# Shaping a minibinder against a HigA antidote protein

The target is a HigA-family addiction module antidote protein from Bacteroidota, possibly just one domain of it. The starting design is a helical minibinder of 82 residues.

Target sequence: MTKRLVLHPGLILKEDVLKSNKLTVASAAKLLGVPRIKLLHIVNEKTALTPDLAIRISKVFGGTAAIWLRMQMEYDLQVALANFEEEGVTLKEFEFS

Starting design: EKKELVKEAIEELEFLKEIAIKDVGEDNEELKILYEDVKSKVLSASKNPKNTKDLKKELREFLRYFLRKFLRIVSRVKKKKQ

This is the structural model for those sequences.
């Protein structure tokens, strides 16, 4: 079943880190040492939060790289599950002996 | 439908708790209190029904609240290890 409440880490970064601290995407990108457009796509949930960015975010804003990546992994999995369910493919479990 | 949204919110909260335990340990008291607080809020949302759109927004806000507070807990744990 596809979970409808899964959160893209970009949403957390935008709403609970940047907006709550009155930081613009431009100023946050400067703090993180990344191009502004790269960060903009992340906070708009257009692209995946990469391991490099997760490390940078954890060092600048807190948390751990692992927690940021786990959020992205769960988001990606739920999107993939939705797509897989839409395909309607039936797969059989391999029987290990 | 609204029961299903609440069920999904609880499942997501459990997933986030599992992530949090890996970072701060199962015995972290602040995490335990935070989890129970958010779980209570999620369950209470089903008692005060709104349209599905407003319920979904509220449940997402509870999950965001959990993550925001958890990030602060992790930062404190990291400072203590230094």
């Amino acid at each position: 079943m596809t979970k409808r409440l899964v959160l893209h880490p970009g949403l957390i970064l935008k709403e609970d880190v940047l907006k709550s601290n009155k930081l613009t995407v431009a100023s946050a990108a400067k703090l993180l040492g990344v191009p502004r457009i790269k960060l903009l796509h992340i906070v708009n949930e257009k692209t995946a939060l990469t391991p490099d960015l997760a490390i940078r975010i954890s060092k600048v804003f807190g948390g751990t790289a692992a927690i940021w990546l786990r959020m992205q992994m769960e988001y990606d999995l739920q999107v993939a599950l939705a797509n897989f369910e839409e395909e309607g493919v039936t797969l059989k479990e391999f029987e290990f002996s | 439908e609204k029961k299903e949204l609440v069920k999904e919110a609880i499942e997501e909260l459990e997933f986030l708790k599992e992530i949090a335990i890996k970072d701060v340990g199962e015995d972290n008291e602040e995490l335990k209190i935070l989890y129970e607080d958010v779980k209570s809020k999620v369950l209470s949302a089903s008692k005060n029904p709104k349209n599905t759109k407003d319920l979904k927004k509220e449940l997402r806000e509870f999950l965001r609240y959990f993550l925001r507070k958890f990030l602060r807990i992790v930062s404190r744990v990291k400072k203590k290890k230094q």

The binder meets the target with its first and third helices. Helix 1 runs from the target's N-terminal loop, where the binder's Glu8 pairs with target Arg4, to target Ile67, Arg70 and Thr64. Helix 3 lays leucines against target Leu5, Ile12, Met71 and Trp68, and offers arginines to target Asp16.

Every structure and every effect on binding described here is computed, not measured. Each trial alters the working design, meaning the best one so far. Residues belong to the binder unless marked as the target's.

## Trial 1: Positions 68 and 71

Does swapping Arg68 to Gln and Leu71 to Ser strengthen or weaken the predicted complex? It weakens it, and the variant cannot be placed reliably on the target. In the starting design, Arg68 forms a salt bridge with target Asp16 and Leu71 rests against target Trp68. Gln lacks the charge and Ser the hydrophobic bulk, so either could be responsible.

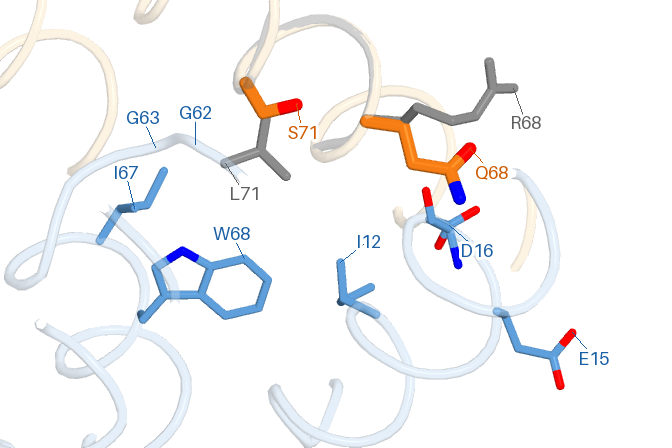
Leu71 to Ser and Arg68 to Gln, overlaid on the earlier pose near target Asp16 and Trp68, with old side chains gray, new ones orange and target residues blue. Each close-up shows one of several predicted models, with close polar atoms joined by dashes; the text follows the consensus of the predictions, so the two can differ.

## Trial 2: Positions 12, 74 and 75

Will the target be bound less tightly after Glu12 to Gln, Val74 to Ile and Ser75 to Asn? No, the prediction is tighter binding, and this becomes the working design.

Glu12 holds a negative charge near target Glu74, whereas neutral Gln hydrogen-bonds to it. Ile74 extends Val's contact with target Gly63 to Thr64. Where Ser75 only grazes the target's loop, Asn lies against its Gly62 and bonds to the backbone of its Gly63. All three swaps plausibly help, though their shares are unknown.

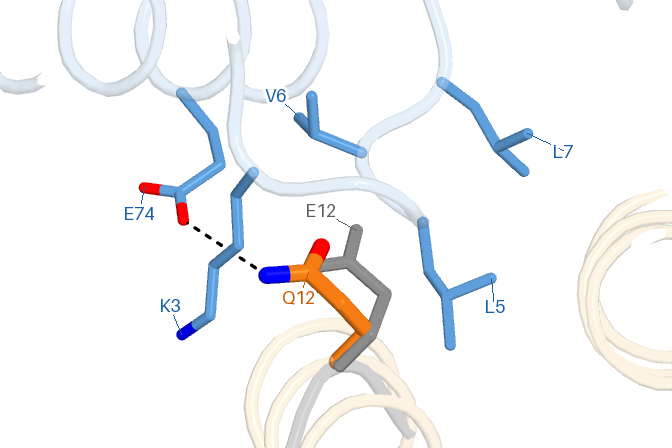
Glu12 to Gln, with target Leu5, Val6 and Glu74.

## Trial 3: Positions 8 and 59

Suppose someone swaps Glu8 to Arg and Leu59 to Ala: is that an upgrade for binding? No, it is a predicted downgrade. Glu8 lies along target Lys3, Arg4 and Leu5 and hydrogen-bonds to the backbone there. Arg, perhaps repelled by this positive stretch, only skims it. Ala59 also gives up most of Leu's contact with target Leu5.

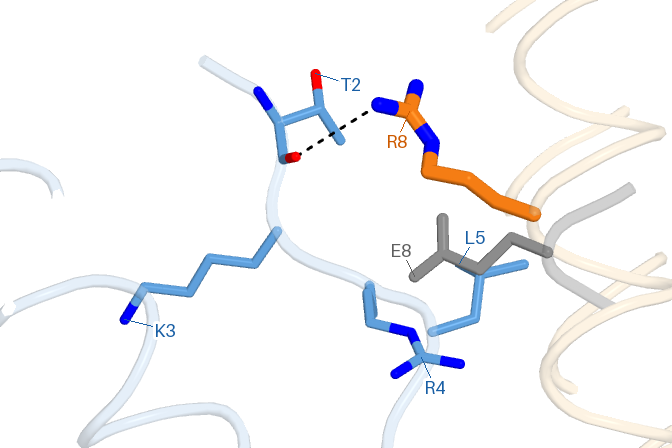
Glu8 to Arg, beside target Lys3, Arg4 and Leu5.

## Trial 4: Positions 67 and 72

What do Leu67 to Val and Arg72 to Gln do to binding strength? Predicted strength increases, and both swaps carry forward. Val touches target Ile12 and Met71 just as Leu does, and position 72 has no lasting contact either way. Leu63 gains target Leu7, while some contacts of Glu8 and Glu11 lapse. The smaller Val may let the helix settle better, but the contacts offer no clear explanation.

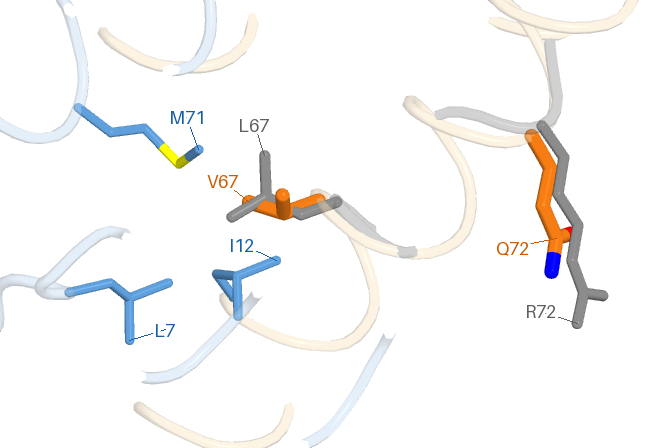
Leu67 to Val and Arg72 to Gln, with target Leu7, Ile12 and Met71.

## Trial 5: Position 22

Does Lys22 to Pro strengthen or weaken the complex? It strengthens it in the model, and Pro22 joins the working design. Lys puts a positive charge near target Arg70, while uncharged Pro merely brushes it. The backbone of Ile19 now hydrogen-bonds to that arginine, and Glu11 pairs with target Lys3. Proline usually strains a helix, so relief from repulsion is a likely source of the gain.

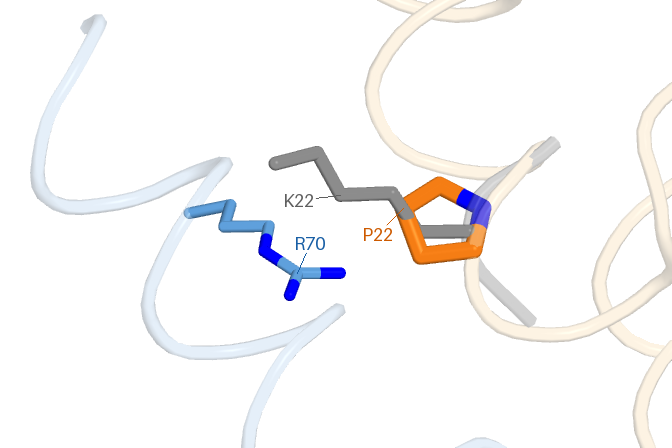
Lys22 to Pro, next to target Arg70.

## Trial 6: Positions 12, 15, 19 and 78

Will the target be held less tightly after Gln12 to Ser, Phe15 to Tyr, Ile19 to Thr and Lys78 to Arg? Yes, less tightly, by prediction. The short Ser12 trades Gln's bond with target Glu74 for one with the backbone of target Leu5. Tyr15 adds a bond to the backbone of target Arg70, and Thr19 and Arg78 keep their predecessors' partners. Glu11 loses its salt bridge to target Lys3. New hydrogen bonds evidently do not guarantee a gain.

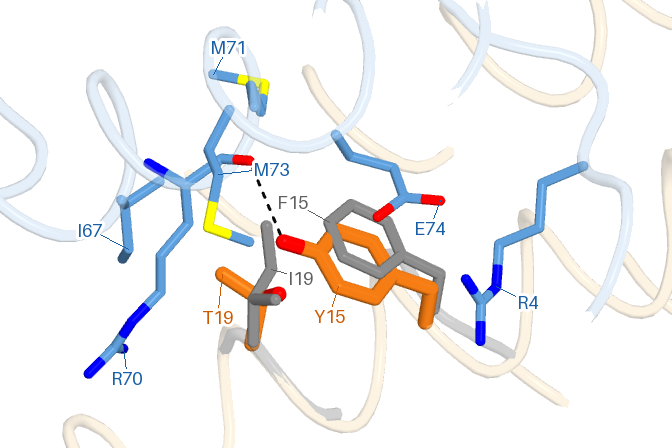
Phe15 to Tyr and Ile19 to Thr, near target Ile67, Arg70 and Glu74.

## Trial 7: Positions 15 and 63

Would swapping Phe15 to Leu and Leu63 to Trp be an upgrade? No, the model makes it a large downgrade. Phe's ring lies against target Glu74, which Leu hardly reaches. Trp63 keeps the contact with target Leu7, but Ile19 and Asp23 lose their hydrogen bonds to target Arg70 and Thr64. A gap at one position or crowding at the other could be shifting the binder.

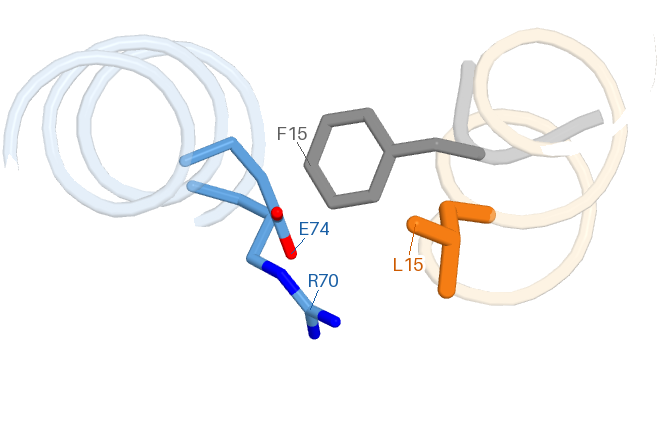
Phe15 to Leu, with target Arg70 and Glu74.

## Trial 8: Positions 1, 9, 12 and 22

How do Glu1 to Ser, Ala9 to Lys, Gln12 to Glu and Pro22 to Lys affect binding strength? Predicted strength decreases sharply, and no trustworthy pose emerges. Two swaps restore the like charges once found near target Glu74 and Arg70. Lys9 also puts a long, charged side chain where Ala just meets target Leu5. Glu1 has no regular partner to lose.

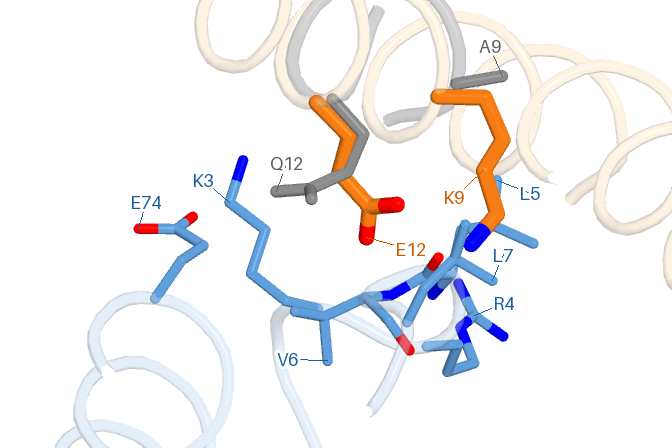
Gln12 to Glu and Ala9 to Lys, overlaid on the earlier pose near target Leu5 and Glu74.

## Trial 9: Positions 5, 8 and 20

Do Leu5 to Phe, Glu8 to Gly and Ala20 to Arg strengthen or weaken the complex? They greatly weaken the predicted complex, leaving its arrangement uncertain. Gly removes the side chain that meets target Leu5 and tends to loosen a helix. Phe5 and Arg20 add bulk where the old residues lightly touch target Leu5 and Ile67, respectively. Any of these could matter.

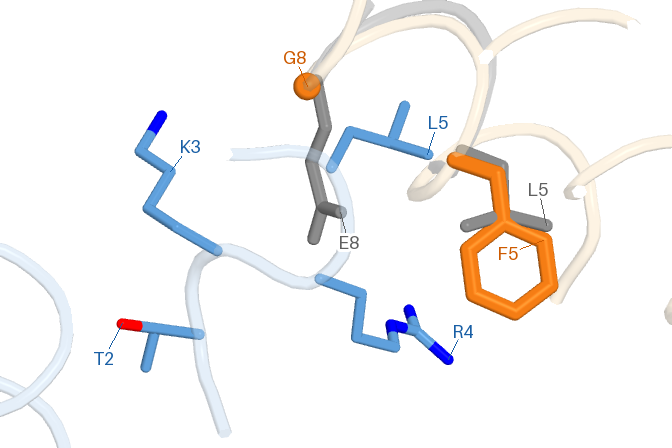
Glu8 to Gly and Leu5 to Phe, overlaid on the earlier pose beside target Thr2 through Leu5.

## Trial 10: Positions 8, 19, 68 and 78

Is the target bound less tightly after Glu8 to Asp, Ile19 to Lys, Arg68 to Lys and Lys78 to Val? Yes, far less tightly in the model. Asp8 keeps target Leu5 and gains a salt bridge to target Arg4. However, Lys19 gives up Ile's hydrophobic contact with target Ile67 and brings a positive charge to target Arg70. Lys68 drops the salt bridge to target Asp16, and Val78 cannot make Lys's bond to the backbone of target Gly63.

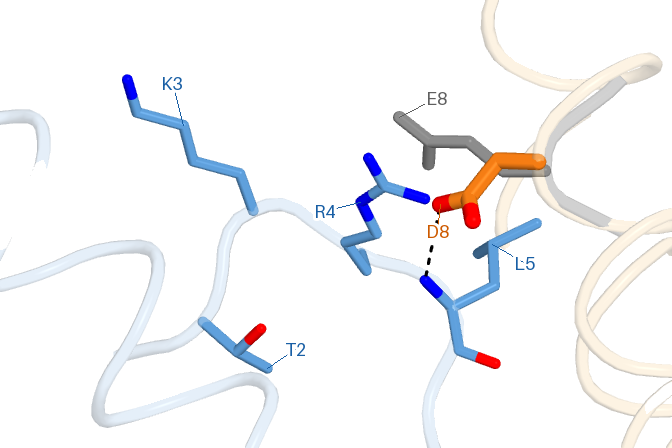
Glu8 to Asp, alongside target Arg4 and Leu5.

## Trial 11: Positions 56, 58, 60 and 68

Suppose the swaps are Lys56 to Leu, Glu58 to Arg, Arg60 to Lys and Arg68 to Lys: is that an upgrade? Yes, a predicted upgrade, and all four enter the working design.

Leu56 removes a positive charge beside target Arg4 and adds hydrophobic contact with target Leu5, which Leu63 now touches too. Lys60 leaves Arg's contacts with target Leu5 and Val6 for target Leu7. Position 58 stays out of the interface. Lys68 still touches target Asp16 without a salt bridge, so that bridge appears dispensable here.

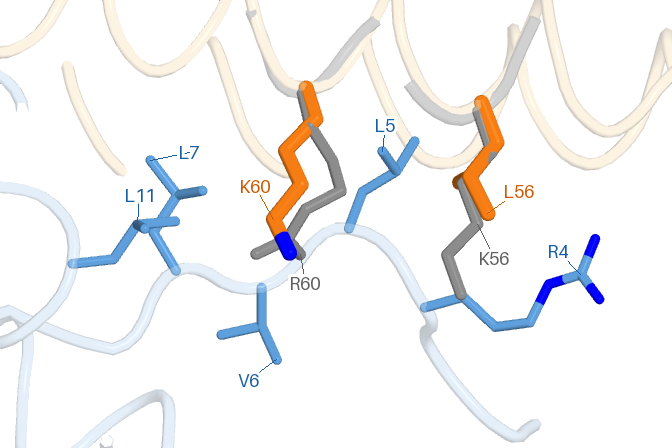
Arg60 to Lys and Lys56 to Leu, near target Arg4, Leu5 and Leu7.

## Trial 12: Positions 15 and 33

What is the impact of Phe15 to Ala and Ile33 to Lys on binding strength? Computed strength decreases. Ala loses the ring's contact with target Glu74, and Glu8 moves from target Lys3 and Arg4 toward target Gln78. Position 33, in helix 2, does not engage the target. The missing ring is the more direct explanation, although Lys33 could affect the binder's fold.

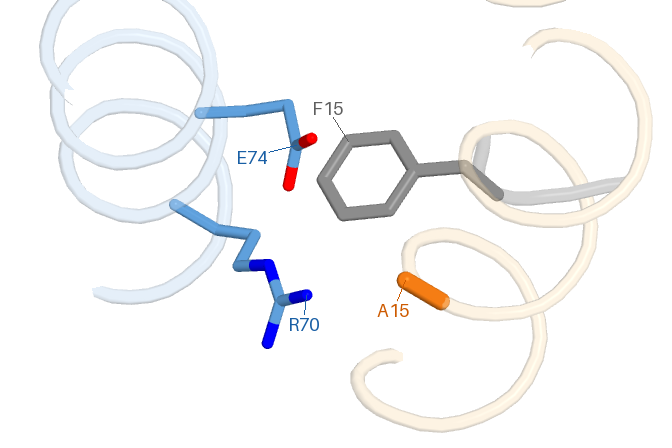
Phe15 to Ala, near target Arg70 and Glu74.

## Trial 13: Positions 8 and 63

Do Glu8 to Gly and Leu63 to Tyr strengthen or weaken the complex? The prediction is a much weaker complex. Gly forfeits Glu's hydrogen bonds to the target's N-terminal backbone. Tyr63 spreads beyond target Leu5 to reach target Leu7 and Ile12, yet Gln12 loses target Val6 and Glu74. Wider contact at one position may come at the expense of fit elsewhere.

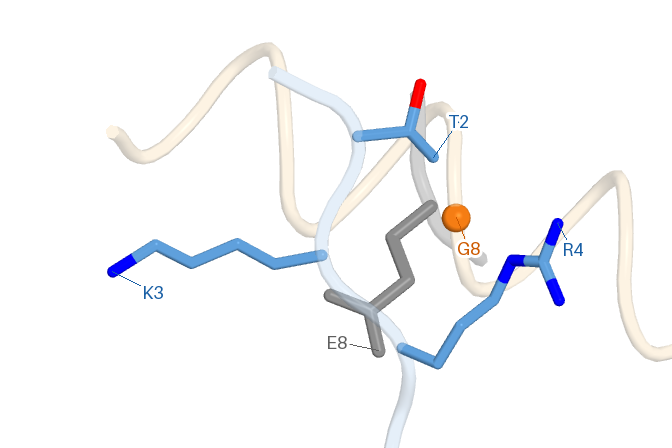
Glu8 to Gly, with the old binder overlaid on the new pose beside target Thr2, Lys3 and Arg4.

## Trial 14: Positions 8, 16, 22 and 67

Will binding be looser after Glu8 to Arg, Leu16 to Trp, Pro22 to Lys and Val67 to Leu? Yes, it is predicted to be far looser. Arg8 again fails to hold the target's N-terminal loop. Trp16 presses on target Arg70 and Met71, where Leu makes little contact, while Leu67 loses Val's close fit with target Ile12 and Met71. Lys22 finds no partner, and Ile19 leaves target Ile67. The added bulk may be prying the surfaces apart.

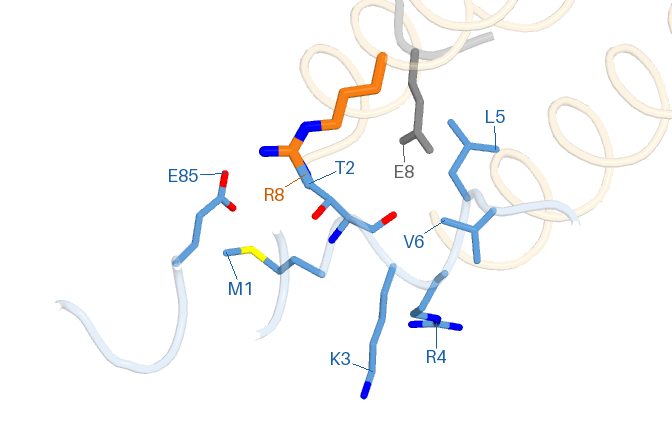
Glu8 to Arg, with target Met1 through Val6 and Glu85.

## Trial 15: Positions 29, 48 and 63

Would Glu29 to Lys, Asn48 to Thr and Leu63 to Tyr make an upgrade? No, they make a steep downgrade in the model. Positions 29 and 48 have no lasting target contact before or after. Tyr63 meets target Leu7 instead of target Leu5, and Glu8 trades its backbone bonds for a salt bridge with target Arg4. Suspicion falls on Tyr63, the only swap at the interface.

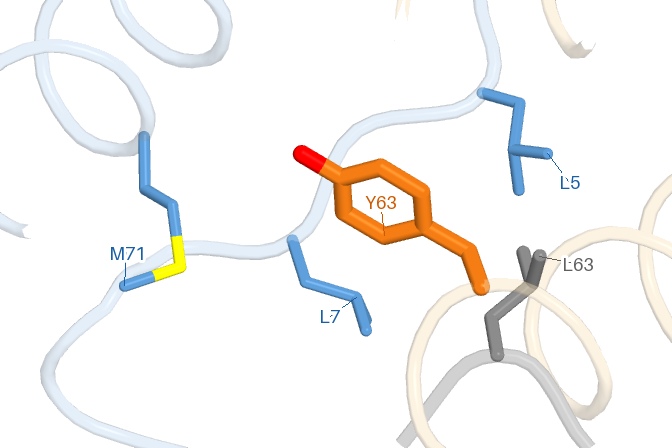
Leu63 to Tyr, among target Leu5, Leu7 and Met71.

## Trial 16: Position 63

What does Leu63 to Tyr do to binding strength on its own? Predicted strength decreases steeply, so this swap is enough to do the damage. Tyr again exchanges target Leu5 for target Leu7, and Glu8 loses its contact with target Lys3 and its bond to the backbone of target Arg4. Together with the Trp variant, this suggests that a large ring here disturbs how helix 1 sits.

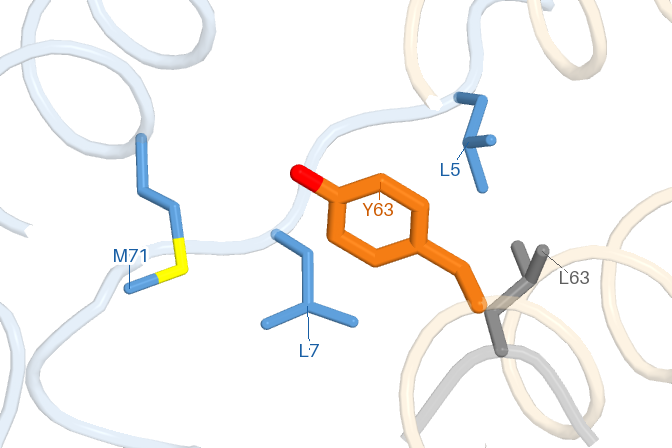
Leu63 to Tyr as a single swap, with target Leu5, Leu7 and Met71.

## Trial 17: Position 76

Does Arg76 to Lys strengthen or weaken the complex? It does neither to any real extent in the model, and the working design keeps Arg. Both residues are positive and neither engages the target, so little changes at the interface.

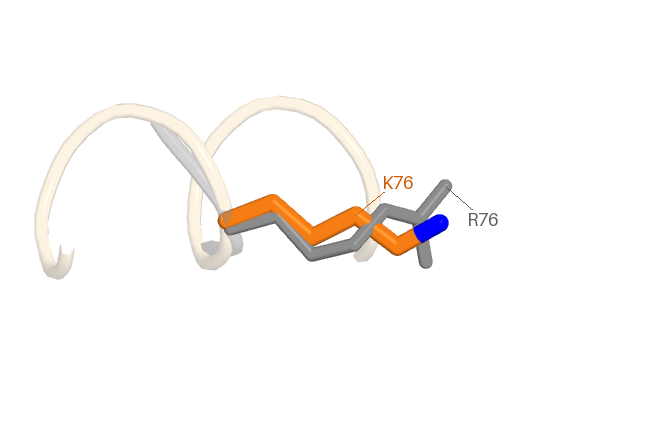
Arg76 to Lys, with no target residue close enough to draw.

## Trial 18: Position 67

Will the target be bound less tightly after Val67 to Met? Yes, far less tightly, according to the prediction. Met touches the same target residues, Ile12 and Met71, but Gln12 loses its bond to target Glu74 and Arg64 leaves target Leu7. The longer side chain probably overfills the site, which fits the earlier comparisons of Val and Leu.

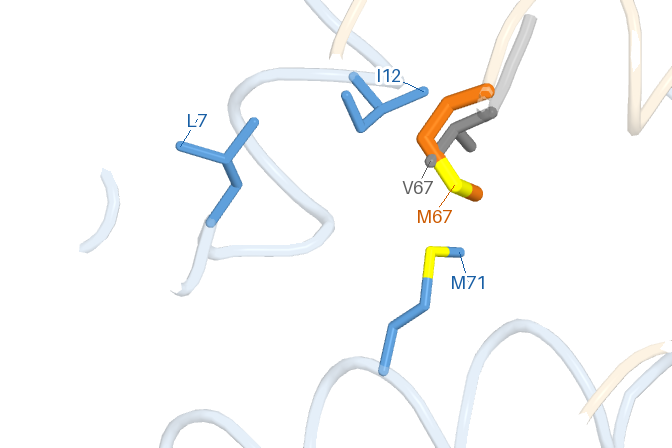
Val67 to Met, with target Leu7, Ile12 and Met71.

## Trial 19: Positions 8, 15, 22 and 70

Suppose someone swaps Glu8 to Tyr, Phe15 to Tyr, Pro22 to Glu and Phe70 to Trp: is that an upgrade? No, it is a large predicted downgrade. Glu22 gains a salt bridge with target Arg70, Tyr15 bonds to that residue's backbone, and Trp70 keeps Phe's contact with target Ile67. But Tyr8 retains only target Arg4, without Glu's backbone bonds, and Glu11, Gln12 and Leu56 also lose contacts with the target's N-terminal loop. Those losses may outweigh the gains.

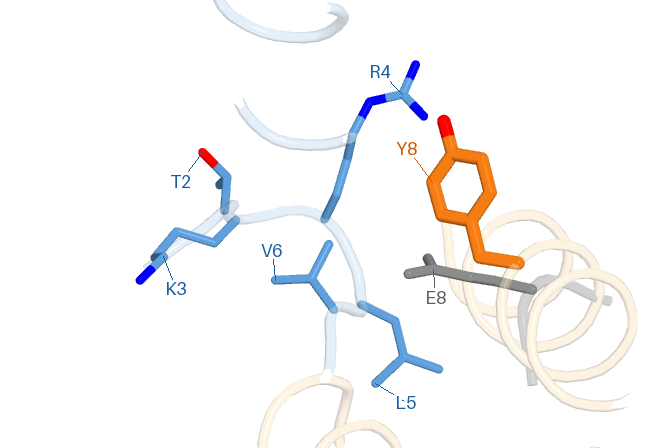
Glu8 to Tyr, beside target Thr2 through Val6.

## What this target wants

The best design is the one from trial 11, which also carries the swaps from trials 2, 4 and 5. It is predicted to bind far better than the starting design, with a confidently modelled interface.

Final design: EKKELVKEAIEQLEFLKEIAIPDVGEDNEELKILYEDVKSKVLSASKNPKNTKDLLKRLKEFLRYFVKKFLQIINRVKKKKQ

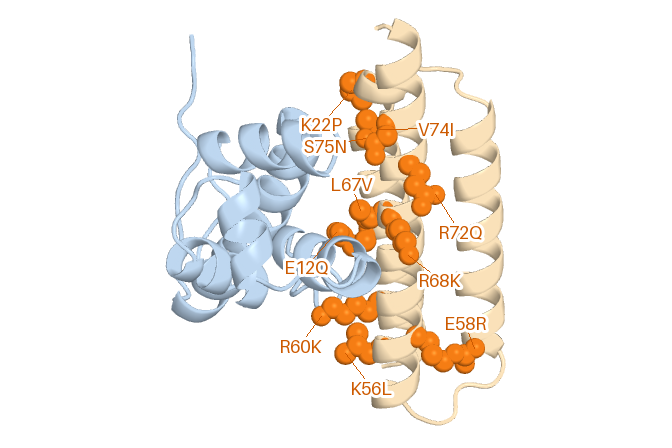
The whole final complex, with the target pale blue, the binder pale orange and side chains that differ from the start as orange spheres.

At the target's N-terminal loop, the predictions favor acidic side chains backed by leucines. Glu8 bonds to the loop's backbone, Glu11 pairs with target Lys3, and Leu56, Leu59 and Leu63 gather around target Leu5. Every variant replacing Glu8 fares worse, though always alongside other swaps.

Along the target's helices, they favor neutral, polar Gln12 and the ring of Phe15 at target Glu74, hydrophobic Ile19 and Phe70 at target Ile67, and Leu71 at target Trp68. Compact Val67 suits target Ile12 and Met71, while Arg64 supplies a positive partner for target Asp16. At the target's Gly62 to Thr64 loop, Ile74 provides close contact, and Asp23, Asn75 and Lys78 provide hydrogen bonds.

The predictions disfavor like charges near target Arg70 and Glu74, large rings at binder position 63, and a long side chain at position 67. Single swaps give the firmest support for Pro over Lys at 22, Leu over Tyr at 63, and Val over Met at 67. Overall, the models favor side chains sized to let both helices sit against the target together.